Reading a Minibinder Interface: Antibiotic Biosynthesis Monooxygenase from Pseudonocardia

The target is an antibiotic biosynthesis monooxygenase from Pseudonocardia, and the sequence shown may be one domain of it. The binder is a 69-residue minibinder.

Target sequence: MNEIGAVLRIARFEVPDAAVDEFLDGLRVTHDMLGGLPGCGQNLLLEGQPGDGSTPLLTVVEWADDAAFAAARREAQRAQEAAGFSPIRTIARLGVAADAGVYRVRPWR
Starting binder sequence: DDDDEDEEIREFLEKFLEILRKALRKFVVKKDENGGKLSEEEREEYERLMRIYAFLMYYKFSEEALNVI

Predicted starting complex, target first:
Amino acid sequence: MNEIGAVLRIARFEVPDAAVDEFLDGLRVTHDMLGGLPGCGQNLLLEGQPGDGSTPLLTVVEWADDAAFAAARREAQRAQEAAGFSPIRTIARLGVAADAGVYRVRPWR
Amino acid sequence: DDDDEDEEIREFLEKFLEILRKALRKFVVKKDENGGKLSEEEREEYERLMRIYAFLMYYKFSEEALNVI
Repeated sequence: MNEIGAVLRIARFEVPDAAVDEFLDGLRVTHDMLGGLPGCGQNLLLEGQPGDGSTPLLTVVEWADDAAFAAARREAQRAQEAAGFSPIRTIARLGVAADAGVYRVRPWR
Repeated sequence: DDDDEDEEIREFLEKFLEILRKALRKFVVKKDENGGKLSEEEREEYERLMRIYAFLMYYKFSEEALNVI
């Protein structure tokens, strides 16, 4: 499924229930754009069980290699600047807990 | 040593981010209940907290981890 050499960008969010629809609209726009970029493989949005007034979300985006990831990062930054969009300011405005990282496939065997 | 200080700083940062997030969430809930309205004083505090939280989030994450949220 995921190839050795692939780069996975994984982000976890905890979103106040009142803000979930707005946050998902933003994720949809962003992740539709990412899915059209060269080297994008998997592009998943996962939703966990809501509790204590918030909903956990997880995004998983696969890039074919480091070069594809670096190019996608630059294009995403360019598109965000052109649109006047700040993911961090949106996360702050909506009271979202966010954590993200970059991963590589580690084979089981 | 430096590793112990770095760990203490990260723990403080995470705790402080949690406090800020909880405060921001009170404004998110209040806005939802009031059709998007906050008093001028409430809006000023909300904006102040947003700026602090955003600054600390930029400090916490590498640019590589944040650019595609």

Every structure and every binding effect described here is computed, not measured in a laboratory.

The binder has two long helices followed by a short C-terminal loop. In the starting model, helix 1 uses R21, R25, V28 and D32 to reach the target. R25 matters for its polar contacts: its side chain hydrogen-bonds to the backbone of target E14 and G95. Helix 2 contributes Y46, M50, Y53, M57, Y58 and F61, which lie along target residues 88 to 99. In the loop, L66 and I69 meet a greasy patch that includes target F13, P87, I88 and I91. The target surface is therefore mixed, with nonpolar side chains, exposed backbone and several charged residues, among them R73, R89, R93, E14 and D99.

Each variant below is built on the current lead, meaning the best-ranked design so far. A variant that ranks better becomes the new lead; otherwise its mutations are dropped.

1. The first variant carries A65->N, at the start of the binder's C-terminal loop. A65 has no lasting contact with the target. Predicted affinity rises, and the variant becomes the current lead. The backbone of N65 now hydrogen-bonds to target R73. Because the bond comes from the backbone, the asparagine side chain probably helps indirectly, perhaps by favoring a suitable loop shape.

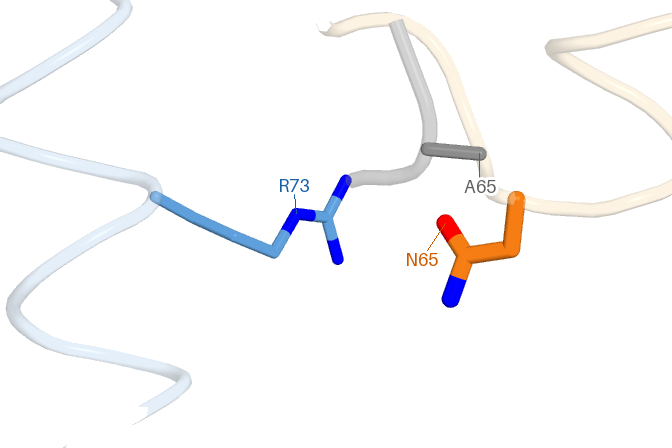
Close-up of A65->N beside target R73, with the old binder laid onto the new pose; the old side chain is gray, the new one orange and the target's residue blue. Here and below, any dashes link polar atoms that lie close in one sampled model; the description keeps to bonds found in a majority of the models.

2. The next mutation is Y53->H, in the middle of helix 2. Y53 lies against target I91 and A92, and its side chain hydrogen-bonds to the backbone of V96. This variant ranks worse, so Y53 stays. H53 keeps only the contact with A92, and the nearby K60 loses its hydrogen bond to the backbone of A98. Histidine is smaller and more polar than tyrosine, which likely makes it a poorer match for a spot that needs both a broad ring and a well-placed hydroxyl.

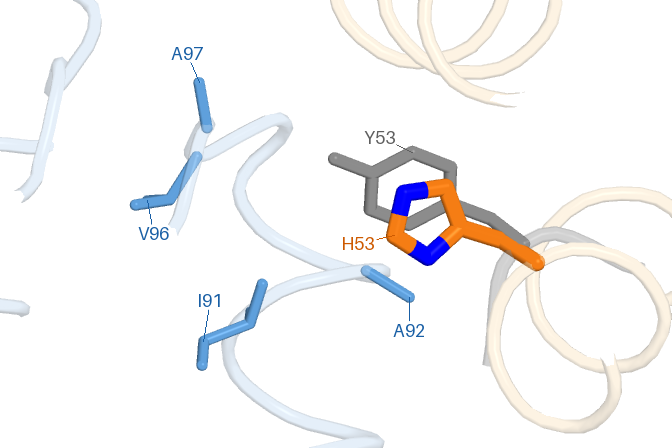
Close-up of Y53->H with target I91, A92, V96 and A97.

3. N67->Q changes a loop residue that only grazes target R73 and Q77. The variant ranks better and becomes the current lead. The side chain of Q67 hydrogen-bonds to R73, both to its backbone and to its side chain, and also rests against it, while the backbone of Q67 bonds to R9. Glutamine carries the same amide group as asparagine on a longer chain, so extra reach is the likely reason. Nearby, I69 also gains contact with F23.

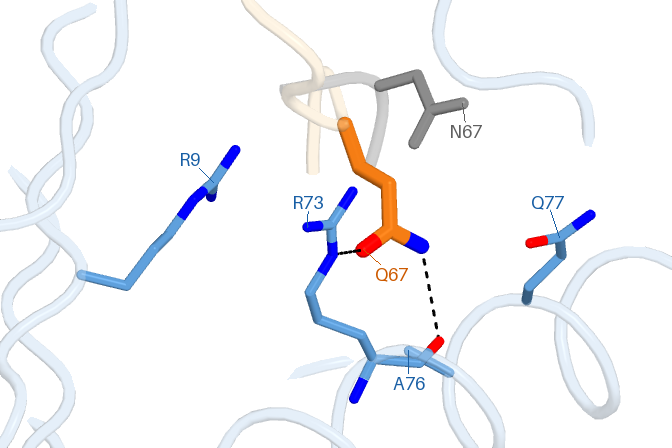
Close-up of N67->Q with target R9, R73, A76 and Q77.

4. Three mutations come together here: Y58->V/N65->D/Q67->H. Y58, on helix 2, sits at the edge of target I88; N65 holds R73 through its backbone; Q67 makes the bonds to R9 and R73 just described. Predicted affinity falls, and the current lead is unchanged. V58 does settle against I88, but D65 loses its hydrogen bond and H67 merely skims Q80 and I88. The lost polar contacts in the loop may explain the drop, though the three changes cannot be separated.

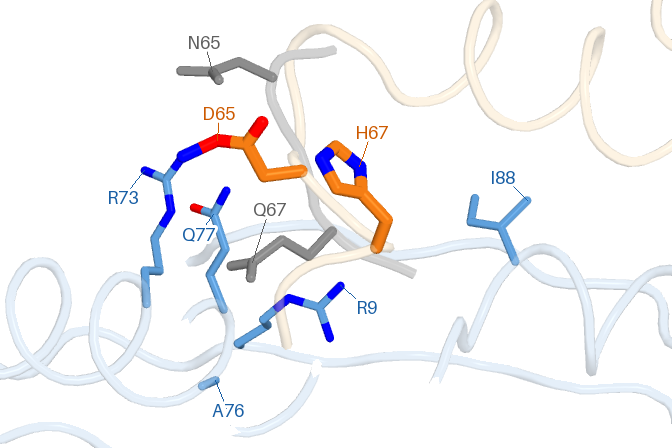
Close-up of Q67->H and N65->D with target R9, R73, A76, Q77 and I88.

5. N65->A returns position 65 to alanine, now with Q67 beside it. In the current lead, the backbone of N65 bonds to R73. The variant ranks far worse and is dropped. A65 is not idle: its backbone bonds to R9 and it touches A100. However, Q67 loses its own backbone bond to R9, and L66 moves off A100. Losing the polar side chain may let the loop settle differently, an inference that agrees with the gain first seen from asparagine here.

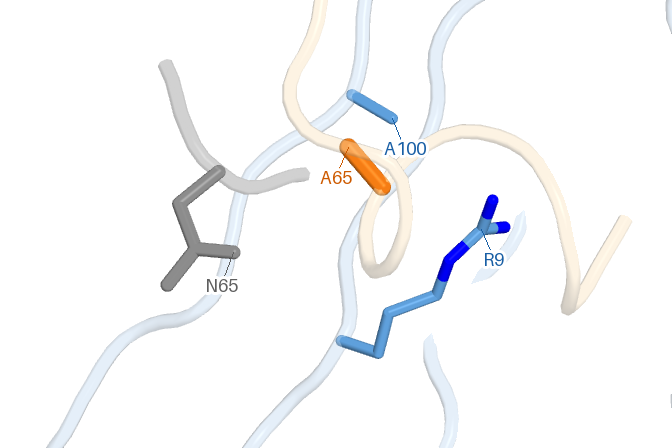
Close-up of N65->A with target R9 and A100, with the old binder laid onto the new pose.

6. This variant pairs F61->Y/I69->T. F61, near the end of helix 2, lies against target A98 and D99. I69, the last binder residue, fills a pocket formed by F13, F23, L27, T30, F85 and P87, and its backbone bonds to Q80. Predicted affinity falls sharply, so both original residues stay. Y61 gains hydrogen bonds to D99 and to the backbone of A98, yet T69 keeps only F13. Threonine is smaller and more polar than isoleucine, which may leave the pocket poorly filled, but neither mutation is tested alone.

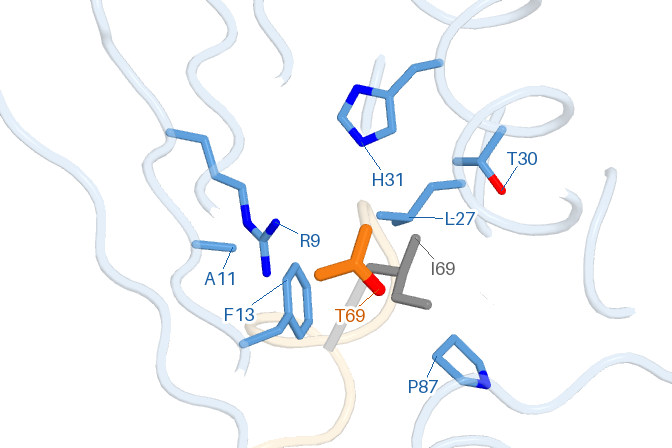
Close-up of I69->T with target R9, A11, F13, L27, T30, H31 and P87.

7. L66->R puts a long, positively charged side chain in the loop where L66 rests against target A100. The variant ranks worse, and L66 is kept. R66 finds no lasting partner on the target, while Q67 loses its bond to the R73 side chain and I69 loses F23. A charged side chain is a poor replacement for leucine beside a small nonpolar residue, which is the likeliest reason.

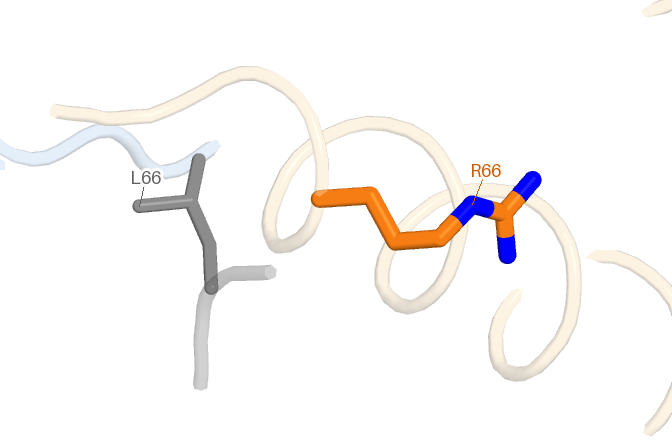
Close-up of L66->R, with the old binder laid onto the new pose and no target residue close enough to be drawn.

8. Three mutations arrive at once: R25->Y/V68->W/I69->V. R25, on helix 1, bonds to the backbone of E14 and G95 and forms a salt bridge with E14. V68 touches P87, I88 and I91, with a backbone bond to R9, and I69 fills its pocket. The variant ranks far worse, leaving the current lead in place. Y25 shifts to P16 and G53, W68 makes only fleeting contacts, and V69 keeps no side-chain packing. Lost charge at 25 and poor fit at 68 and 69 could each contribute; the data do not divide the blame.

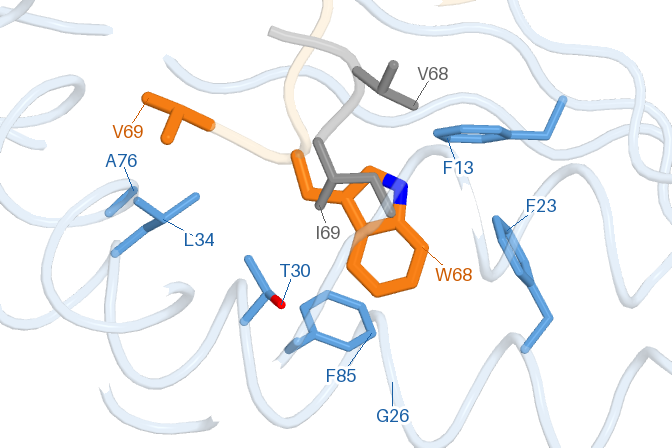
Close-up of I69->V and V68->W with target F13, F23, G26, T30, L34, A76 and F85, with the old binder laid onto the new pose.

9. The next set is D32->A/M50->E/V68->P. D32, late in helix 1, lies against target A18; M50, on helix 2, covers A92 and R93; V68 has the contacts given above. Predicted affinity rises, and all three mutations enter the current lead. A32 only brushes A18. E50 still covers A92 and R93 and adds a salt bridge with R89, while P68 keeps every contact of V68. Q67, however, loses its side-chain bonds to R73. The new opposite-charge pairing may help, as may proline's stiffening of the loop, but no single mutation can be credited.

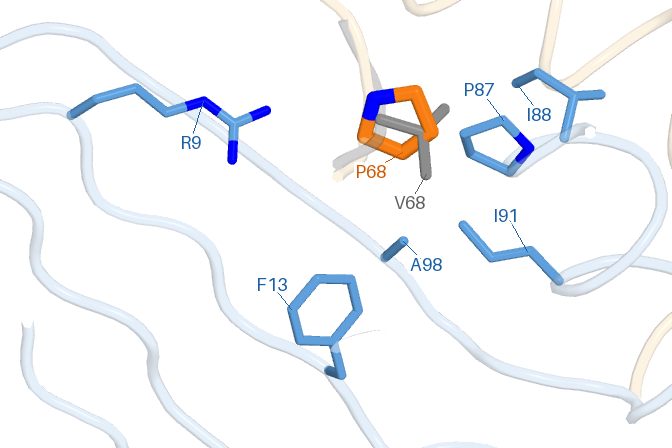
Close-up of V68->P with target R9, F13, P87, I88, I91 and A98.

10. Y46->I changes an early helix 2 residue that lies against target R93 and hydrogen-bonds to its backbone through its side chain. The variant ranks far worse, so Y46 remains. I46 makes no lasting contact with the target at all. Isoleucine has neither a hydroxyl for the bond nor an aromatic ring to lay against the arginine, which probably accounts for the loss.

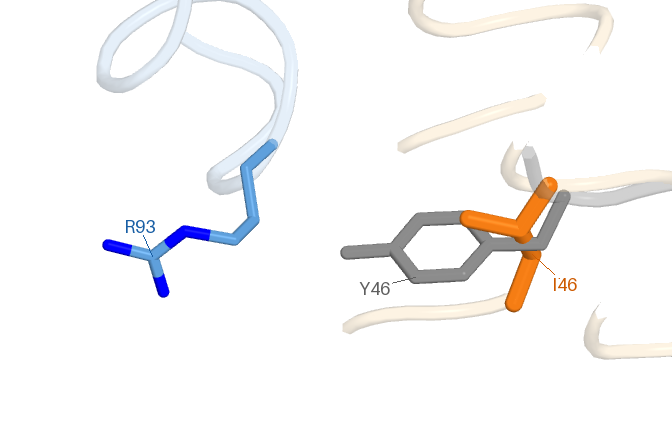
Close-up of Y46->I with target R93.

11. F16->K/E64->L joins a helix 1 residue that does not contact the target to one near the end of helix 2 that just meets A100. This variant ranks better and becomes the current lead. K16 still faces no target residue, and L64 lies only loosely near D99 and A100. Nearby, L66 gains V102 and M57 gains I91. Removing a negative charge close to the acidic D99 may help, but the two mutations are not separated and the direct contacts change little.

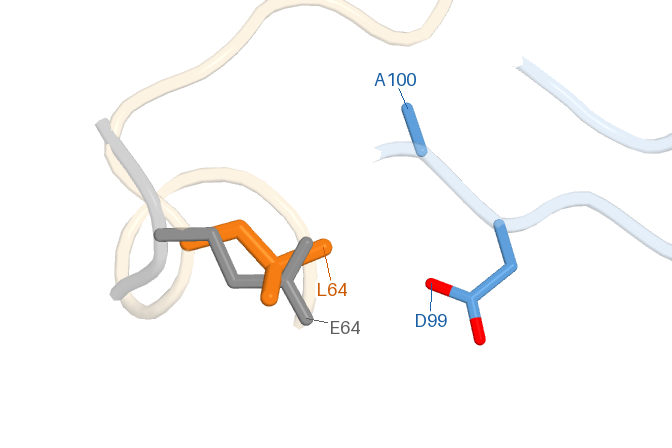
Close-up of E64->L with target D99 and A100.

12. R25->Y/F61->I alters both helices. R25 bonds to the backbone of E14 and G95 and rests on P16 and G95; F61 covers A98 and D99. Predicted affinity drops a long way, and neither mutation is kept. Y25 retains only P16, I61 loses its target contacts, and N65 no longer bonds to R73. Tyrosine lacks arginine's charge and isoleucine lacks phenylalanine's ring, so both losses are plausible causes, without a way to rank them.

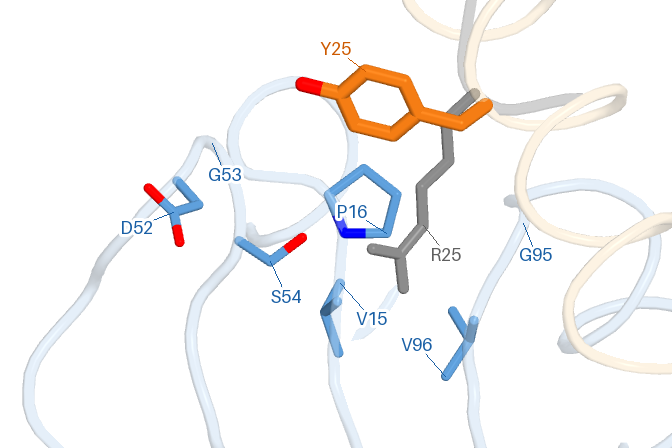
Close-up of R25->Y with target V15, P16, D52, G53, S54, G95 and V96.

13. E8->A removes a charge near the start of helix 1, where E8 is out of the target's reach. The ranking is essentially unchanged, and the current lead stays. A8 is equally remote. E50 regains its salt bridge with R89, but that brings no clear benefit. A position this far from the interface would be expected to matter little.

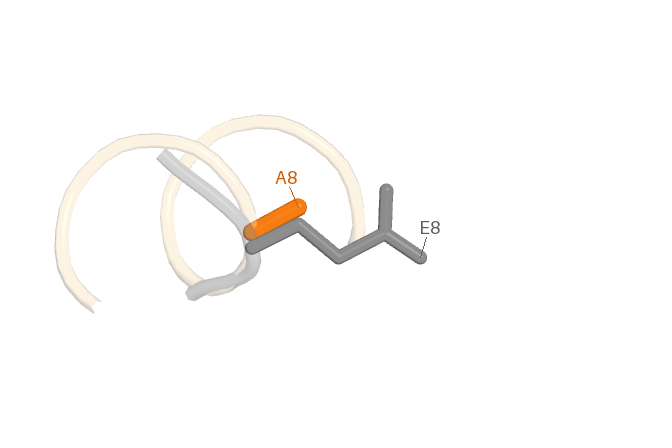
Close-up of E8->A, with no target residue close enough to be drawn.

14. E47->K reverses the charge at a helix 2 position beside Y46. E47 itself has no target contact. Predicted affinity holds steady, so the mutation is not carried forward. K47 also stays clear of the target, which fits the flat result.

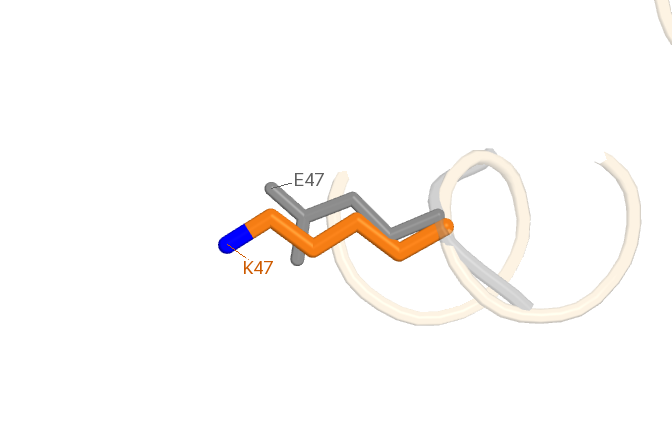
Close-up of E47->K, with no target residue close enough to be drawn.

15. E33->A/E47->K/I52->V combines one helix 1 mutation with two on helix 2, all at residues without lasting target contact. The result is a near tie, and the current lead stands. None of the new side chains reaches the target, although R25 picks up a salt bridge with E14. With no direct interface change at the mutated positions, little effect is unsurprising.

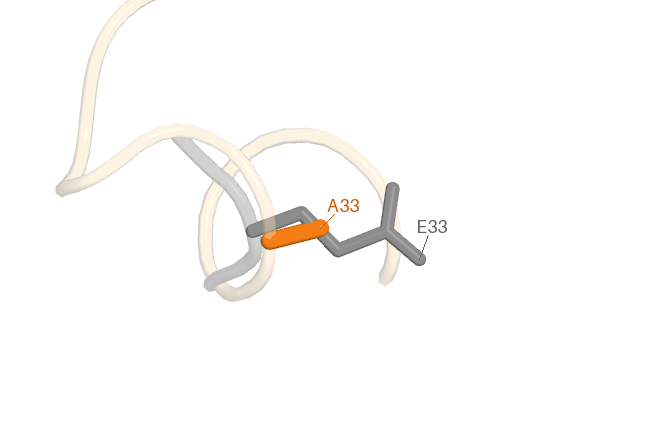
Close-up of E33->A, with no target residue close enough to be drawn.

16. V28->T/Y53->F/A54->L touches the center of both helices. V28 rests on target L94; Y53 covers I91 and A92 and bonds to the backbone of V96; A54 lies at the margin of I88 and A92. The variant ranks far worse and is set aside. T28 turns to R93, F53 keeps its packing but loses the hydrogen bond, and L54 presses on I88 and R89. R25 and Y46 also lose their bonds to the target backbone. The bulkier L54 may shift the helices, though the three mutations remain entangled.

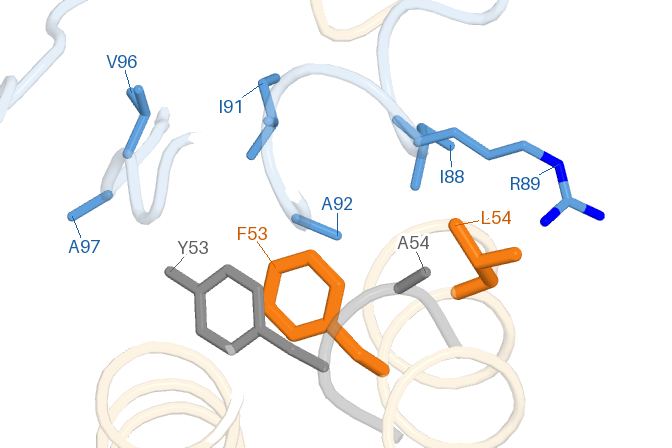
Close-up of Y53->F and A54->L with target I88, R89, I91, A92, V96 and A97.

17. R51->D swaps a positive charge for a negative one on helix 2, at a residue that does not contact the target. The variant ranks level with the current lead, which is retained. D51 does form a salt bridge with R89, and E50 joins it. Charged groups give up favorable contacts with water when they pair, which may cancel the gain.

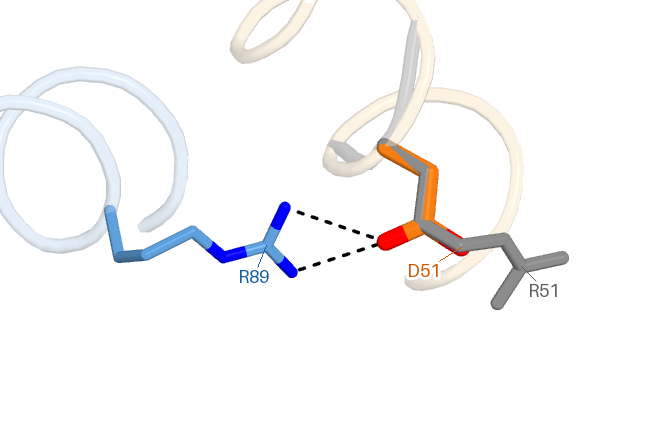
Close-up of R51->D with target R89.

18. P68->S tests the loop proline on its own. P68 lies against target P87, I88 and I91. Predicted affinity falls, and P68 stays. The side chain of S68 bonds to the backbone of R73, its backbone bonds to Q80, and it touches Q77, but the three nonpolar contacts vanish. L66 also leaves G101 and V102. Serine is small and polar, so its new hydrogen bonds probably do not repay the lost nonpolar contact.

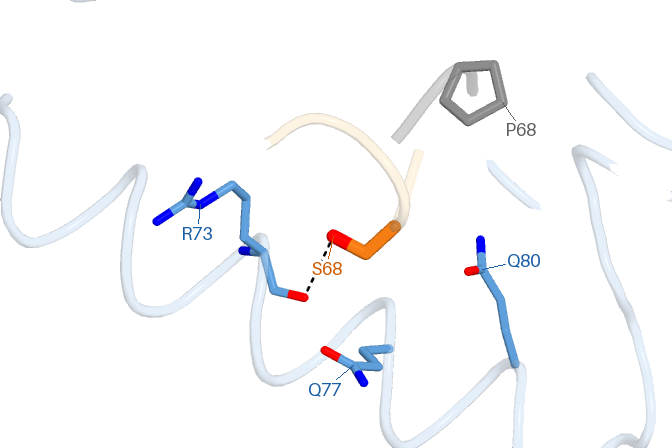
Close-up of P68->S with target R73, Q77 and Q80, with the old binder laid onto the new pose.

The best design overall is the lead set by F16->K/E64->L, which also carries A65->N, N67->Q, D32->A, M50->E and V68->P. It ranks far better than the starting design, and its modelled interface is confident.

Final binder sequence: DDDDEDEEIREFLEKKLEILRKALRKFVVKKAENGGKLSEEEREEYERLERIYAFLMYYKFSELNLQPI

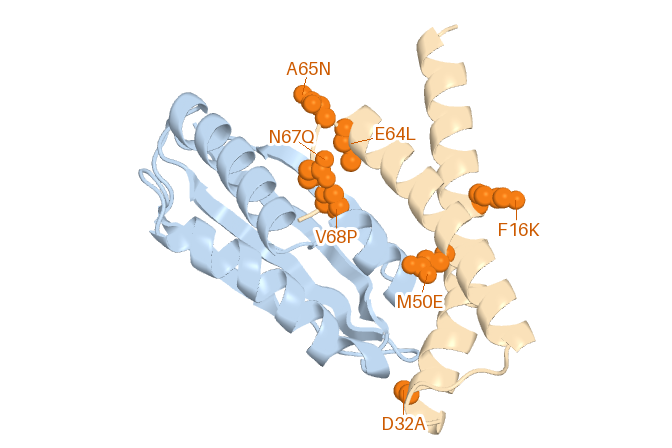
The whole final complex, with the target in pale blue, the binder in pale orange and the side chains that differ from the start as orange spheres.

What this target wants from a binder

The predictions favor a binder that combines nonpolar loop contacts with a few well-placed polar ones. On helix 2, Y46 and Y53 each offer an aromatic ring and a hydroxyl that bonds to target backbone, at R93 and V96. Isoleucine at 46 and histidine at 53 each rank worse alone. Phenylalanine at 53 appears only in a losing group, so the hydroxyl's own value is unproven.

On helix 1, R25 reaches the backbone of E14 and G95. Tyrosine there ranks far worse twice, but always with other mutations. F61 likewise seems worth keeping beside A98 and D99, with the same caution.

The loop asks for more specific side chains. Asparagine at 65 is the best supported, since it gains over alanine and loses when reversed. Glutamine at 67 beats asparagine, although its side-chain bonds to R73 later disappear without harming the ranking. Position 66 favors leucine over arginine. Position 68 favors proline over serine, while its advantage over the original valine is not isolated. Position 69 appears to want isoleucine to fill the pocket around F13, F23 and L27; threonine and valine both fall far behind, though only in groups.

Glutamate at 50 and leucine at 64 belong to winning groups, so they are reasonable choices rather than proven ones. Positions 8, 47 and 51 tolerate change, and a new salt bridge with R89 does not by itself improve the ranking. What to avoid is trading a nonpolar loop contact for charge or small polar groups, or giving up the tyrosines of helix 2. A new contact is worth little if it costs an established one.